A leucine at the very tip of the target chain is the most distinctive residue of this site, closing a tail of alternating arginines and hydrophobic residues. The target is a phage gp6-like head-tail connector protein from Erythrobacteraceae, and the binder is an 83-residue minibinder. All structures and binding outcomes here come from computation, not from measurement.

Target sequence: MPPDLSGQPLGELKQWLAISTTGEDALLIRLLDTAWQVCLQFTGLSATGWSDLDEALRHGIVRFAAHQYRERDADGGHLPTSIAALWRPYRMVRL

Starting binder sequence: SNAARVRRLLALSQKNKIAVLDFAIQKLENKPDASPEDLRVVKEIREAVKRDPNSEQYRLFLVNLSSADLKALDEYGKRVAAQ

Computed backbone of the complex, before any changes:
Amino acid sequence: MPPDLSGQPLGELKQWLAISTTGEDALLIRLLDTAWQVCLQFTGLSATGWSDLDEALRHGIVRFAAHQYRERDADGGHLPTSIAALWRPYRMVRL
Amino acid sequence: SNAARVRRLLALSQKNKIAVLDFAIQKLENKPDASPEDLRVVKEIREAVKRDPNSEQYRLFLVNLSSADLKALDEYGKRVAAQ
Repeated sequence: MPPDLSGQPLGELKQWLAISTTGEDALLIRLLDTAWQVCLQFTGLSATGWSDLDEALRHGIVRFAAHQYRERDADGGHLPTSIAALWRPYRMVRL
Repeated sequence: SNAARVRRLLALSQKNKIAVLDFAIQKLENKPDASPEDLRVVKEIREAVKRDPNSEQYRLFLVNLSSADLKALDEYGKRVAAQ
């Protein structure tokens, strides 16, 4: 079951981007979903909902979605260094 | 139990925490398919512990390890603590 990104996460992203309308909500939710998946893939964590993530993880997801929104061409081949730094302490290391 | 293992590893001296992290780094350096990001993470945690032996990054690292990896670090930690 994908998490409900249309509530608090969408609100936070729109606040970060200074968007006050609803016309791009579907796009913004897709960007949040992508950022969520990248965060889980990067950390290796298992999570089923937004509230399951620590604040630093949630903040990074919002920032990454905002990054993708601003780039438009989906130039997300590399996770921005500043966002990786937020997530890195939560990564499941495999020795 | 994994909770007991984490408690023991958190109770180590700064020197012994660094030794445990060096052990983890050596395991990663000897692993043919190791993630470069994993190696970077453990090296960053080692630097954090050098600055603050009670670094939250060290605790997060431990609680997010698999049971097998945590057991290996716990066993090594016991050995260095006995010296």

In the starting model, that leucine, target Leu95, is surrounded by binder Ala24, Lys27, Leu28, Lys31, Leu65, Asp69 and Leu73. Target Val93 lies against binder Asp38, Val41, Val42, Phe61 and Leu65. Acidic residues on the binder's helix 3 pair with target Arg88 and Arg91, while its helix 4 meets target Pro89, Tyr90 and Met92. Every change below is in the binder, and the starting design is the first running best.

## Mutant 1: p.Leu28Glu

With p.Leu28Glu in helix 2, the design is a poorer predicted binder than the running best. The original leucine rests against target Leu95, whereas the mutant cannot be placed reliably on the target. A carboxylate is probably a poor replacement for a hydrocarbon surface beside that nonpolar side chain. Leu28 stays.

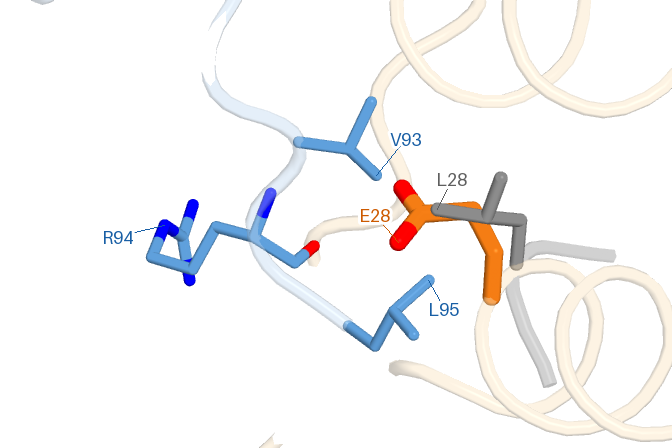
The p.Leu28Glu change near target Val93, Arg94 and Leu95, with the old side chain in gray, the new one in orange and target residues in blue. Only one of the repeated predictions is pictured each time, with dashes for its possible hydrogen bonds; the text goes by what most predictions agree on, which may be fewer bonds.

## Mutant 2: p.Leu28Arg and p.Lys31Leu

Combining p.Leu28Arg with p.Lys31Leu in the following loop sends computed binding sharply down. Both original residues touch target Leu95, and Lys31 also hydrogen-bonds to the backbone of target Arg94. No dependable complex emerges. Position 28 again receives a charge, and a leucine side chain at 31 cannot donate a hydrogen bond, so either change could be responsible. Neither is kept.

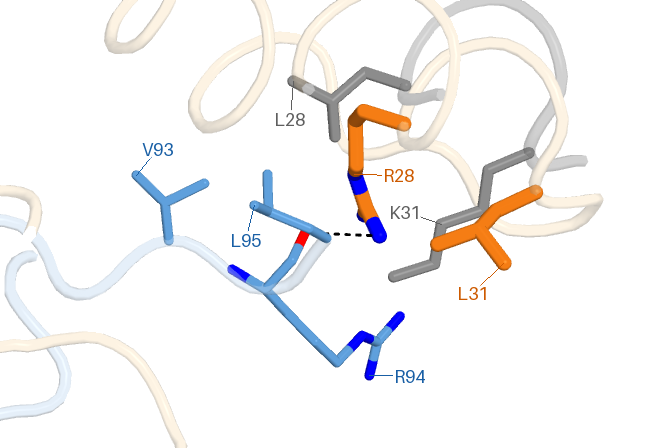
The p.Leu28Arg and p.Lys31Leu changes beside target Val93, Arg94 and Leu95.

## Mutant 3: p.Val41Phe and p.Asp69Ile

The mutant carrying p.Val41Phe in helix 3 and p.Asp69Ile in helix 5 badly underperforms in silico and is dropped. Val41 fits against target Arg88, Arg91 and Val93, while Asp69 touches target Leu95 and hydrogen-bonds to its backbone. The mutant's binding mode is uncertain. The ring may crowd the target, and isoleucine cannot supply that hydrogen bond, but the effects are not separated.

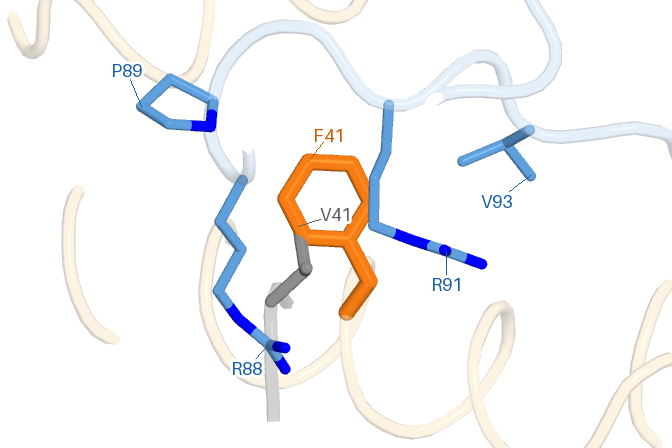
The p.Val41Phe change with target Arg88, Pro89, Arg91 and Val93.

## Mutant 4: p.Asp38Leu

On its own, p.Asp38Leu in helix 3 is expected to reduce affinity greatly. Asp38 forms a salt bridge with target Arg91, lies against Val93 and hydrogen-bonds to the Arg94 backbone. With leucine, the model settles on no convincing arrangement. Leucine branches like aspartate but has neither charge nor side-chain acceptors, which suggests that these polar interactions hold the tail in place. Asp38 is retained.

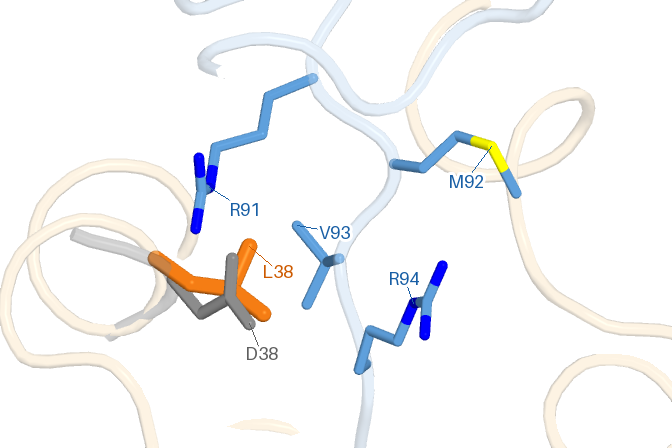
The p.Asp38Leu mutant laid onto the earlier design's pose, with target Arg91, Met92, Val93 and Arg94.

## Mutant 5: p.Lys31Asp and p.Asp38Asn

Together, p.Lys31Asp and p.Asp38Asn give a far poorer predicted binder, and both are discarded. The original side chains each hydrogen-bond to the backbone of target Arg94; no trustworthy contacts are available for their replacements. Asparagine keeps aspartate's shape but lacks the charge that pairs with target Arg91, while aspartate at 31 is shorter than lysine and oppositely charged. Either could loosen the hold on the tail.

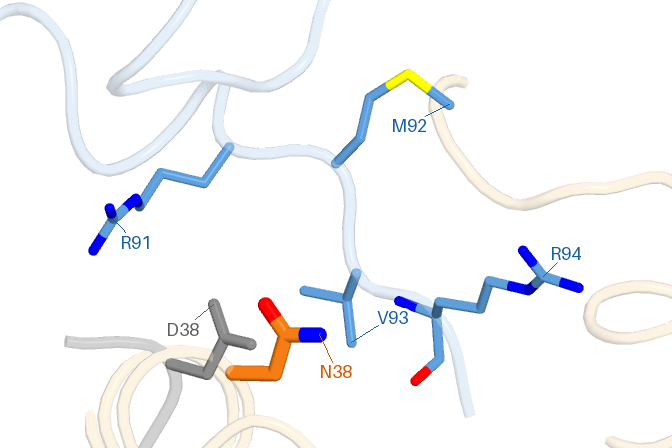
The p.Asp38Asn change next to target Arg91, Met92, Val93 and Arg94.

## Mutant 6: p.Ile45Thr

After p.Ile45Thr in helix 3, computed binding goes up. Neither isoleucine nor threonine makes a lasting contact with the target, so the position's own contacts do not explain the result. Elsewhere, binder Arg40 now leans on target Arg88, perhaps reflecting a small adjustment of the helix. This mutant becomes the running best.

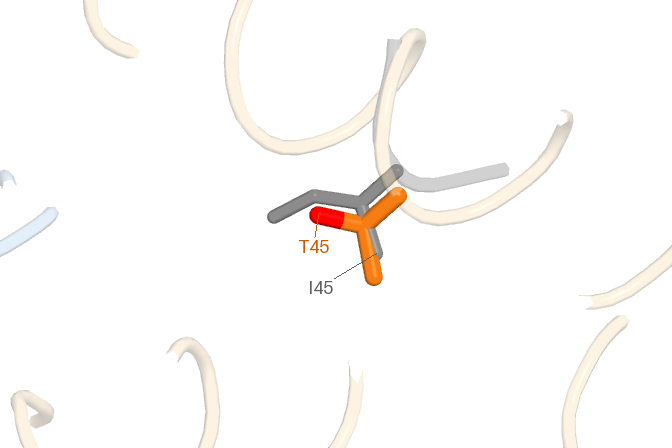
The p.Ile45Thr change, with no target residue near enough to be drawn.

## Mutant 7: p.Asp38Glu and p.Glu44Trp

With p.Asp38Glu and p.Glu44Trp, both in helix 3, the design is expected to be a much weaker binder. In the running best, Asp38 pairs with target Arg91 and Glu44 with target Arg88. The mutant has no well-defined position on the target. Tryptophan cannot form a salt bridge, and glutamate at 38 may carry its charge too far out, though the blame cannot be divided. Both changes are dropped.

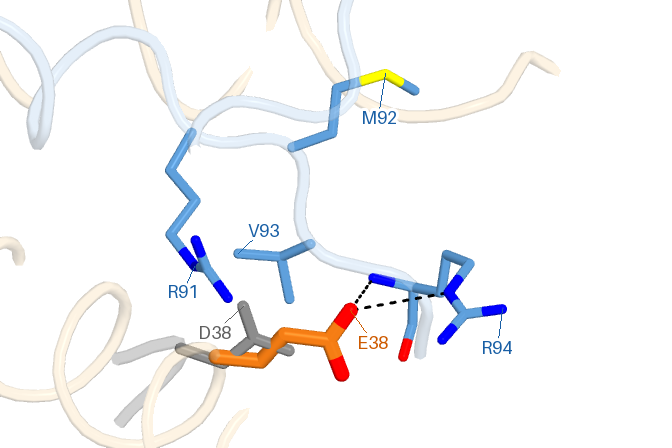
The p.Asp38Glu change alongside target Arg91, Met92, Val93 and Arg94.

## Mutant 8: p.Glu37Lys and p.Leu60Phe

When p.Glu37Lys in helix 3 accompanies p.Leu60Phe in helix 4, computed binding goes down steeply. Glu37 contacts target Phe42 and Arg91 and forms a salt bridge with Arg88, while Leu60 touches target Tyr90. The new complex is too uncertain to interpret. Repulsion between lysine and the target arginines is plausible, although the larger ring at 60 may contribute. The running best is unchanged.

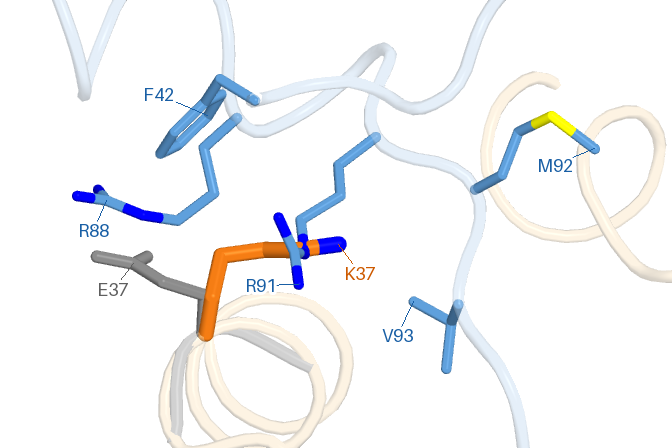
The p.Glu37Lys change superimposed on the earlier design's pose, with target Phe42, Arg88, Arg91, Met92 and Val93.

## Mutant 9: p.Asn64Asp and p.Asp69Trp

The pairing of p.Asn64Asp in helix 4 with p.Asp69Trp is expected to reduce affinity severely and is not kept. In the running best, Asn64 touches target Met92 and hydrogen-bonds to the Tyr90 backbone, and Asp69 engages target Leu95. The mutant finds no reliable fit. Possible causes are the loss of the amide donor at 64 and the bulk of tryptophan beside the target's chain end.

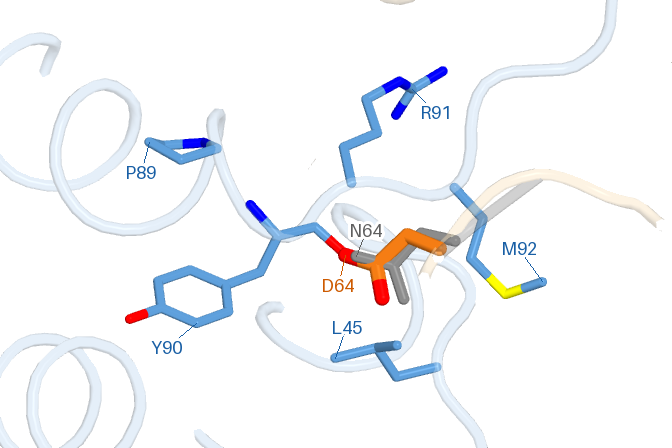
The p.Asn64Asp change overlaid on the earlier design's pose, with target Leu45, Pro89, Tyr90, Arg91 and Met92.

## Mutant 10: p.Glu37Asp and p.Leu65Ser

Introducing p.Glu37Asp with the loop change p.Leu65Ser leaves computed binding about the same. Asp37 still meets target Phe42 and Arg91 but loses the salt bridge to Arg88, and Ser65 gives up leucine's contacts with target Val93 and Leu95. Those interactions appear dispensable in this combination, though the changes could offset each other. Neither is carried forward.

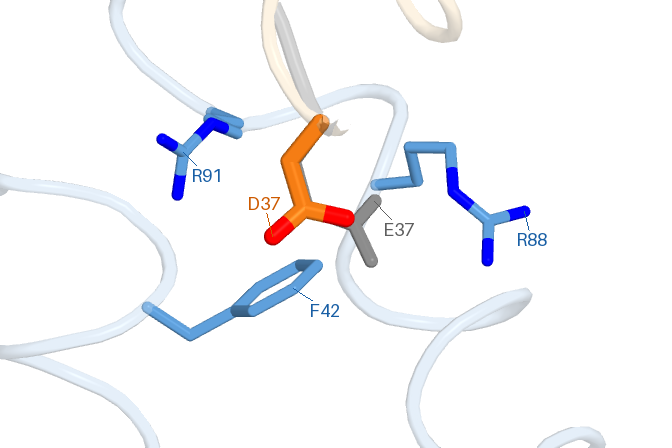
The p.Glu37Asp change near target Phe42, Arg88 and Arg91.

## Mutant 11: p.Ser35Asp and p.Lys43Glu

The mutant with p.Ser35Asp, in the loop before helix 3, and p.Lys43Glu, within that helix, outperforms the running best in silico. Serine's hydrogen bond to target Arg91 becomes a salt bridge, while binder Val42 loses touch with target Val93. Position 43 has no persistent target contact before or after. The new ion pair is a likely contributor, but Glu43 may also help by making the binder more negative near an arginine-rich site. Both changes join Thr45 in the running best.

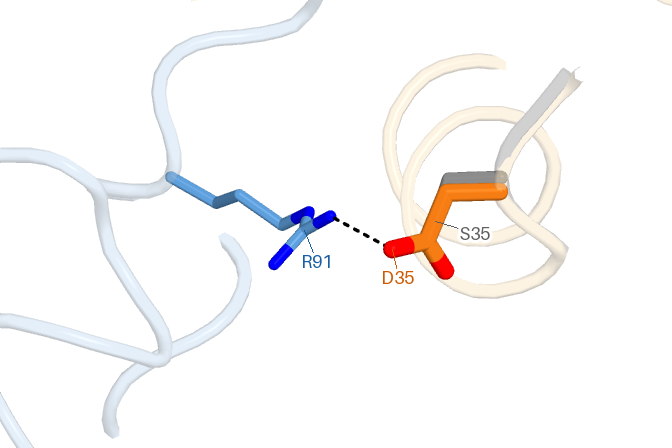
The p.Ser35Asp change beside target Arg91.

## Mutant 12: p.Val41Leu and p.Thr45Val

Making p.Val41Leu together with p.Thr45Val yields a poorer predicted binder. Leu41 keeps valine's contacts with target Arg91 and Val93 but not Arg88. Binder Glu37 stops packing against target Phe42 and Arg91, as does binder Arg40 against Arg88. New contacts elsewhere with target Leu45, Val93 and Leu95 apparently do not compensate. The longer leucine may displace helix 3, or removing Thr45 may undo its benefit. Both changes are set aside.

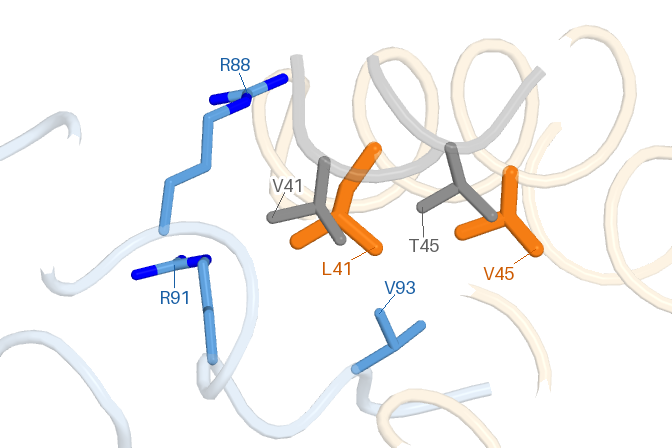
The p.Val41Leu and p.Thr45Val changes with target Arg88, Arg91 and Val93.

## Mutant 13: p.Val41Trp and p.Phe61Ile

A design bearing p.Val41Trp and, in helix 4, p.Phe61Ile is expected to be a far weaker binder and is rejected. Trp41 meets target Arg88 and Pro89, abandoning Arg91 and Val93, while Ile61 preserves phenylalanine's contact with target Val93. Binder Glu44 loses its salt bridge to target Arg88, and binder Glu37 and Gln57 part from target Phe42 and Pro89, respectively. Despite added interactions with target Val93 and Leu95, the pattern suggests that the indole distorts the interface; a cost from Ile61 remains possible.

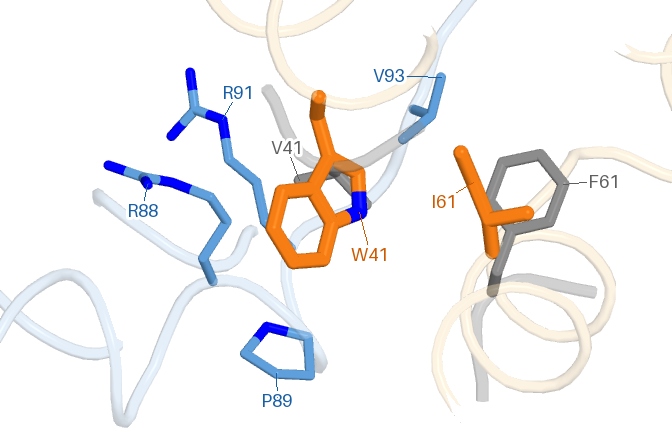
The p.Val41Trp and p.Phe61Ile changes among target Arg88, Pro89, Arg91 and Val93.

## Mutant 14: p.Asp69Thr

The single change p.Asp69Thr performs about level with the running best in silico. Threonine still touches target Leu95 but does not hydrogen-bond to its backbone. Binder Lys31 and Val42 gain packing against the tail, while Asn64 and Leu65 lose some. The hydrogen bond thus seems inessential, and its loss alone is unlikely to explain mutants 3 and 9. Asp69 remains.

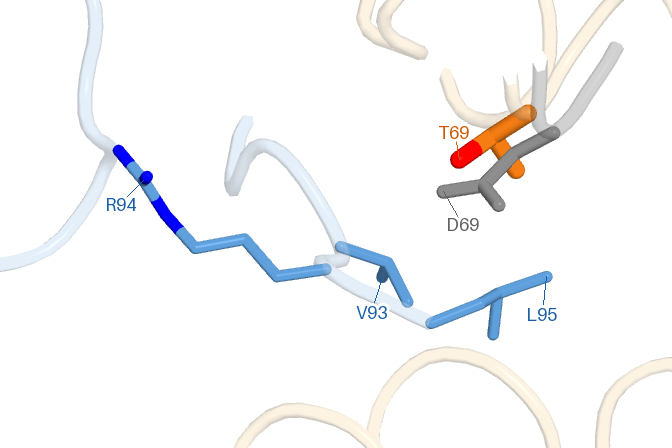
The p.Asp69Thr change next to target Val93, Arg94 and Leu95.

## Mutant 15: p.Asp35Gln and p.Val41Asn

With p.Asp35Gln and p.Val41Asn, predicted affinity is essentially unchanged. Gln35 only grazes target Arg91, giving up the salt bridge. Asn41 also loses valine's contact with Arg91, but stays against target Arg88 and Val93 and adds a hydrogen bond to the Arg88 backbone. A gain at one position may balance a loss at the other. The running best stands.

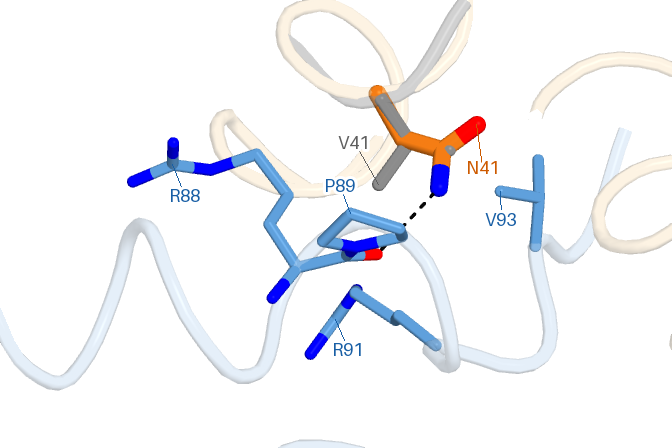
The p.Val41Asn change with target Arg88, Pro89, Arg91 and Val93.

## Mutant 16: p.Arg40Ile and p.Val41Thr

The neighbouring helix 3 changes p.Arg40Ile and p.Val41Thr are expected to enhance affinity, and both are kept. Arg40 holds a positive charge close to target Arg88; isoleucine maintains the contact without that charge. Thr41, similar in size to valine, touches target Arg88 and Val93 but no longer Arg91, and binder Val42 regains target Val93. Relief of repulsion is a reasonable explanation, although neither change is tested alone.

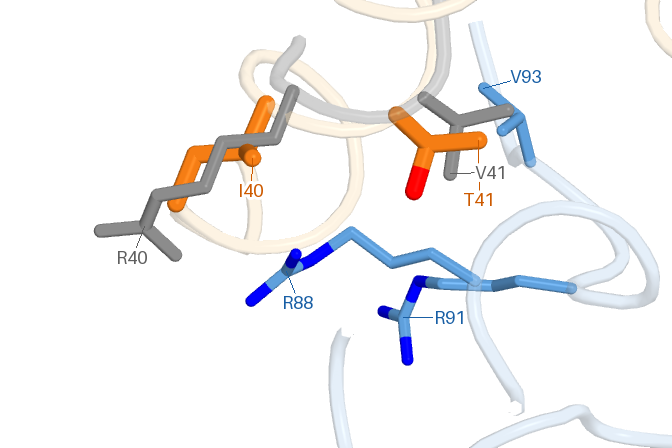
The p.Val41Thr and p.Arg40Ile changes near target Arg88, Arg91 and Val93.

## The resulting design

Mutant 16 is the overall best and a far better predicted binder than the start, with a confidently modelled interface. It carries p.Ser35Asp, p.Arg40Ile, p.Val41Thr, p.Lys43Glu and p.Ile45Thr.

Final binder sequence: SNAARVRRLLALSQKNKIAVLDFAIQKLENKPDADPEDLITVEETREAVKRDPNSEQYRLFLVNLSSADLKALDEYGKRVAAQ

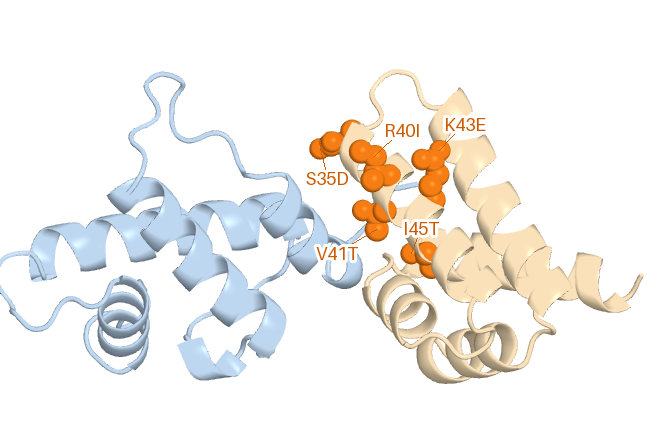
The whole final complex, with the target in pale blue, the binder in pale orange and side chains that differ from the start as orange spheres.

## What this target wants

The predictions favor an acidic binder surface facing target Arg88 and Arg91. Binder Asp38 has the clearest support: it engages both Arg91 and the tail's backbone, and every mutant replacing it fares far worse, though only leucine is tested alone. Asp35, Glu37 and Glu44 supply the other salt bridges, and an uncharged isoleucine suits position 40. Positive charge near these target arginines is best avoided.

Around target Val93 and Leu95, the models favor a largely nonpolar lining from binder Ala24, Leu28, Val42, Phe61 and Leu73, with Lys31 reaching the target Arg94 backbone. Position 28 appears to need a hydrophobic side chain rather than a charge. Serine at 65 is tolerated alongside Asp37, and position 69 accepts aspartate or threonine, whereas isoleucine and tryptophan there occur only in much poorer predicted binders.

At binder position 41, size seems to matter more than polarity, though all the evidence comes from paired changes: valine, threonine and asparagine are accommodated, while leucine, phenylalanine and tryptophan accompany losses. Threonine is preferred over isoleucine at 45, without steady contact of its own. Overall, the predictions favor keeping Asp38, enclosing the target's terminal leucine and leaving position 41 small.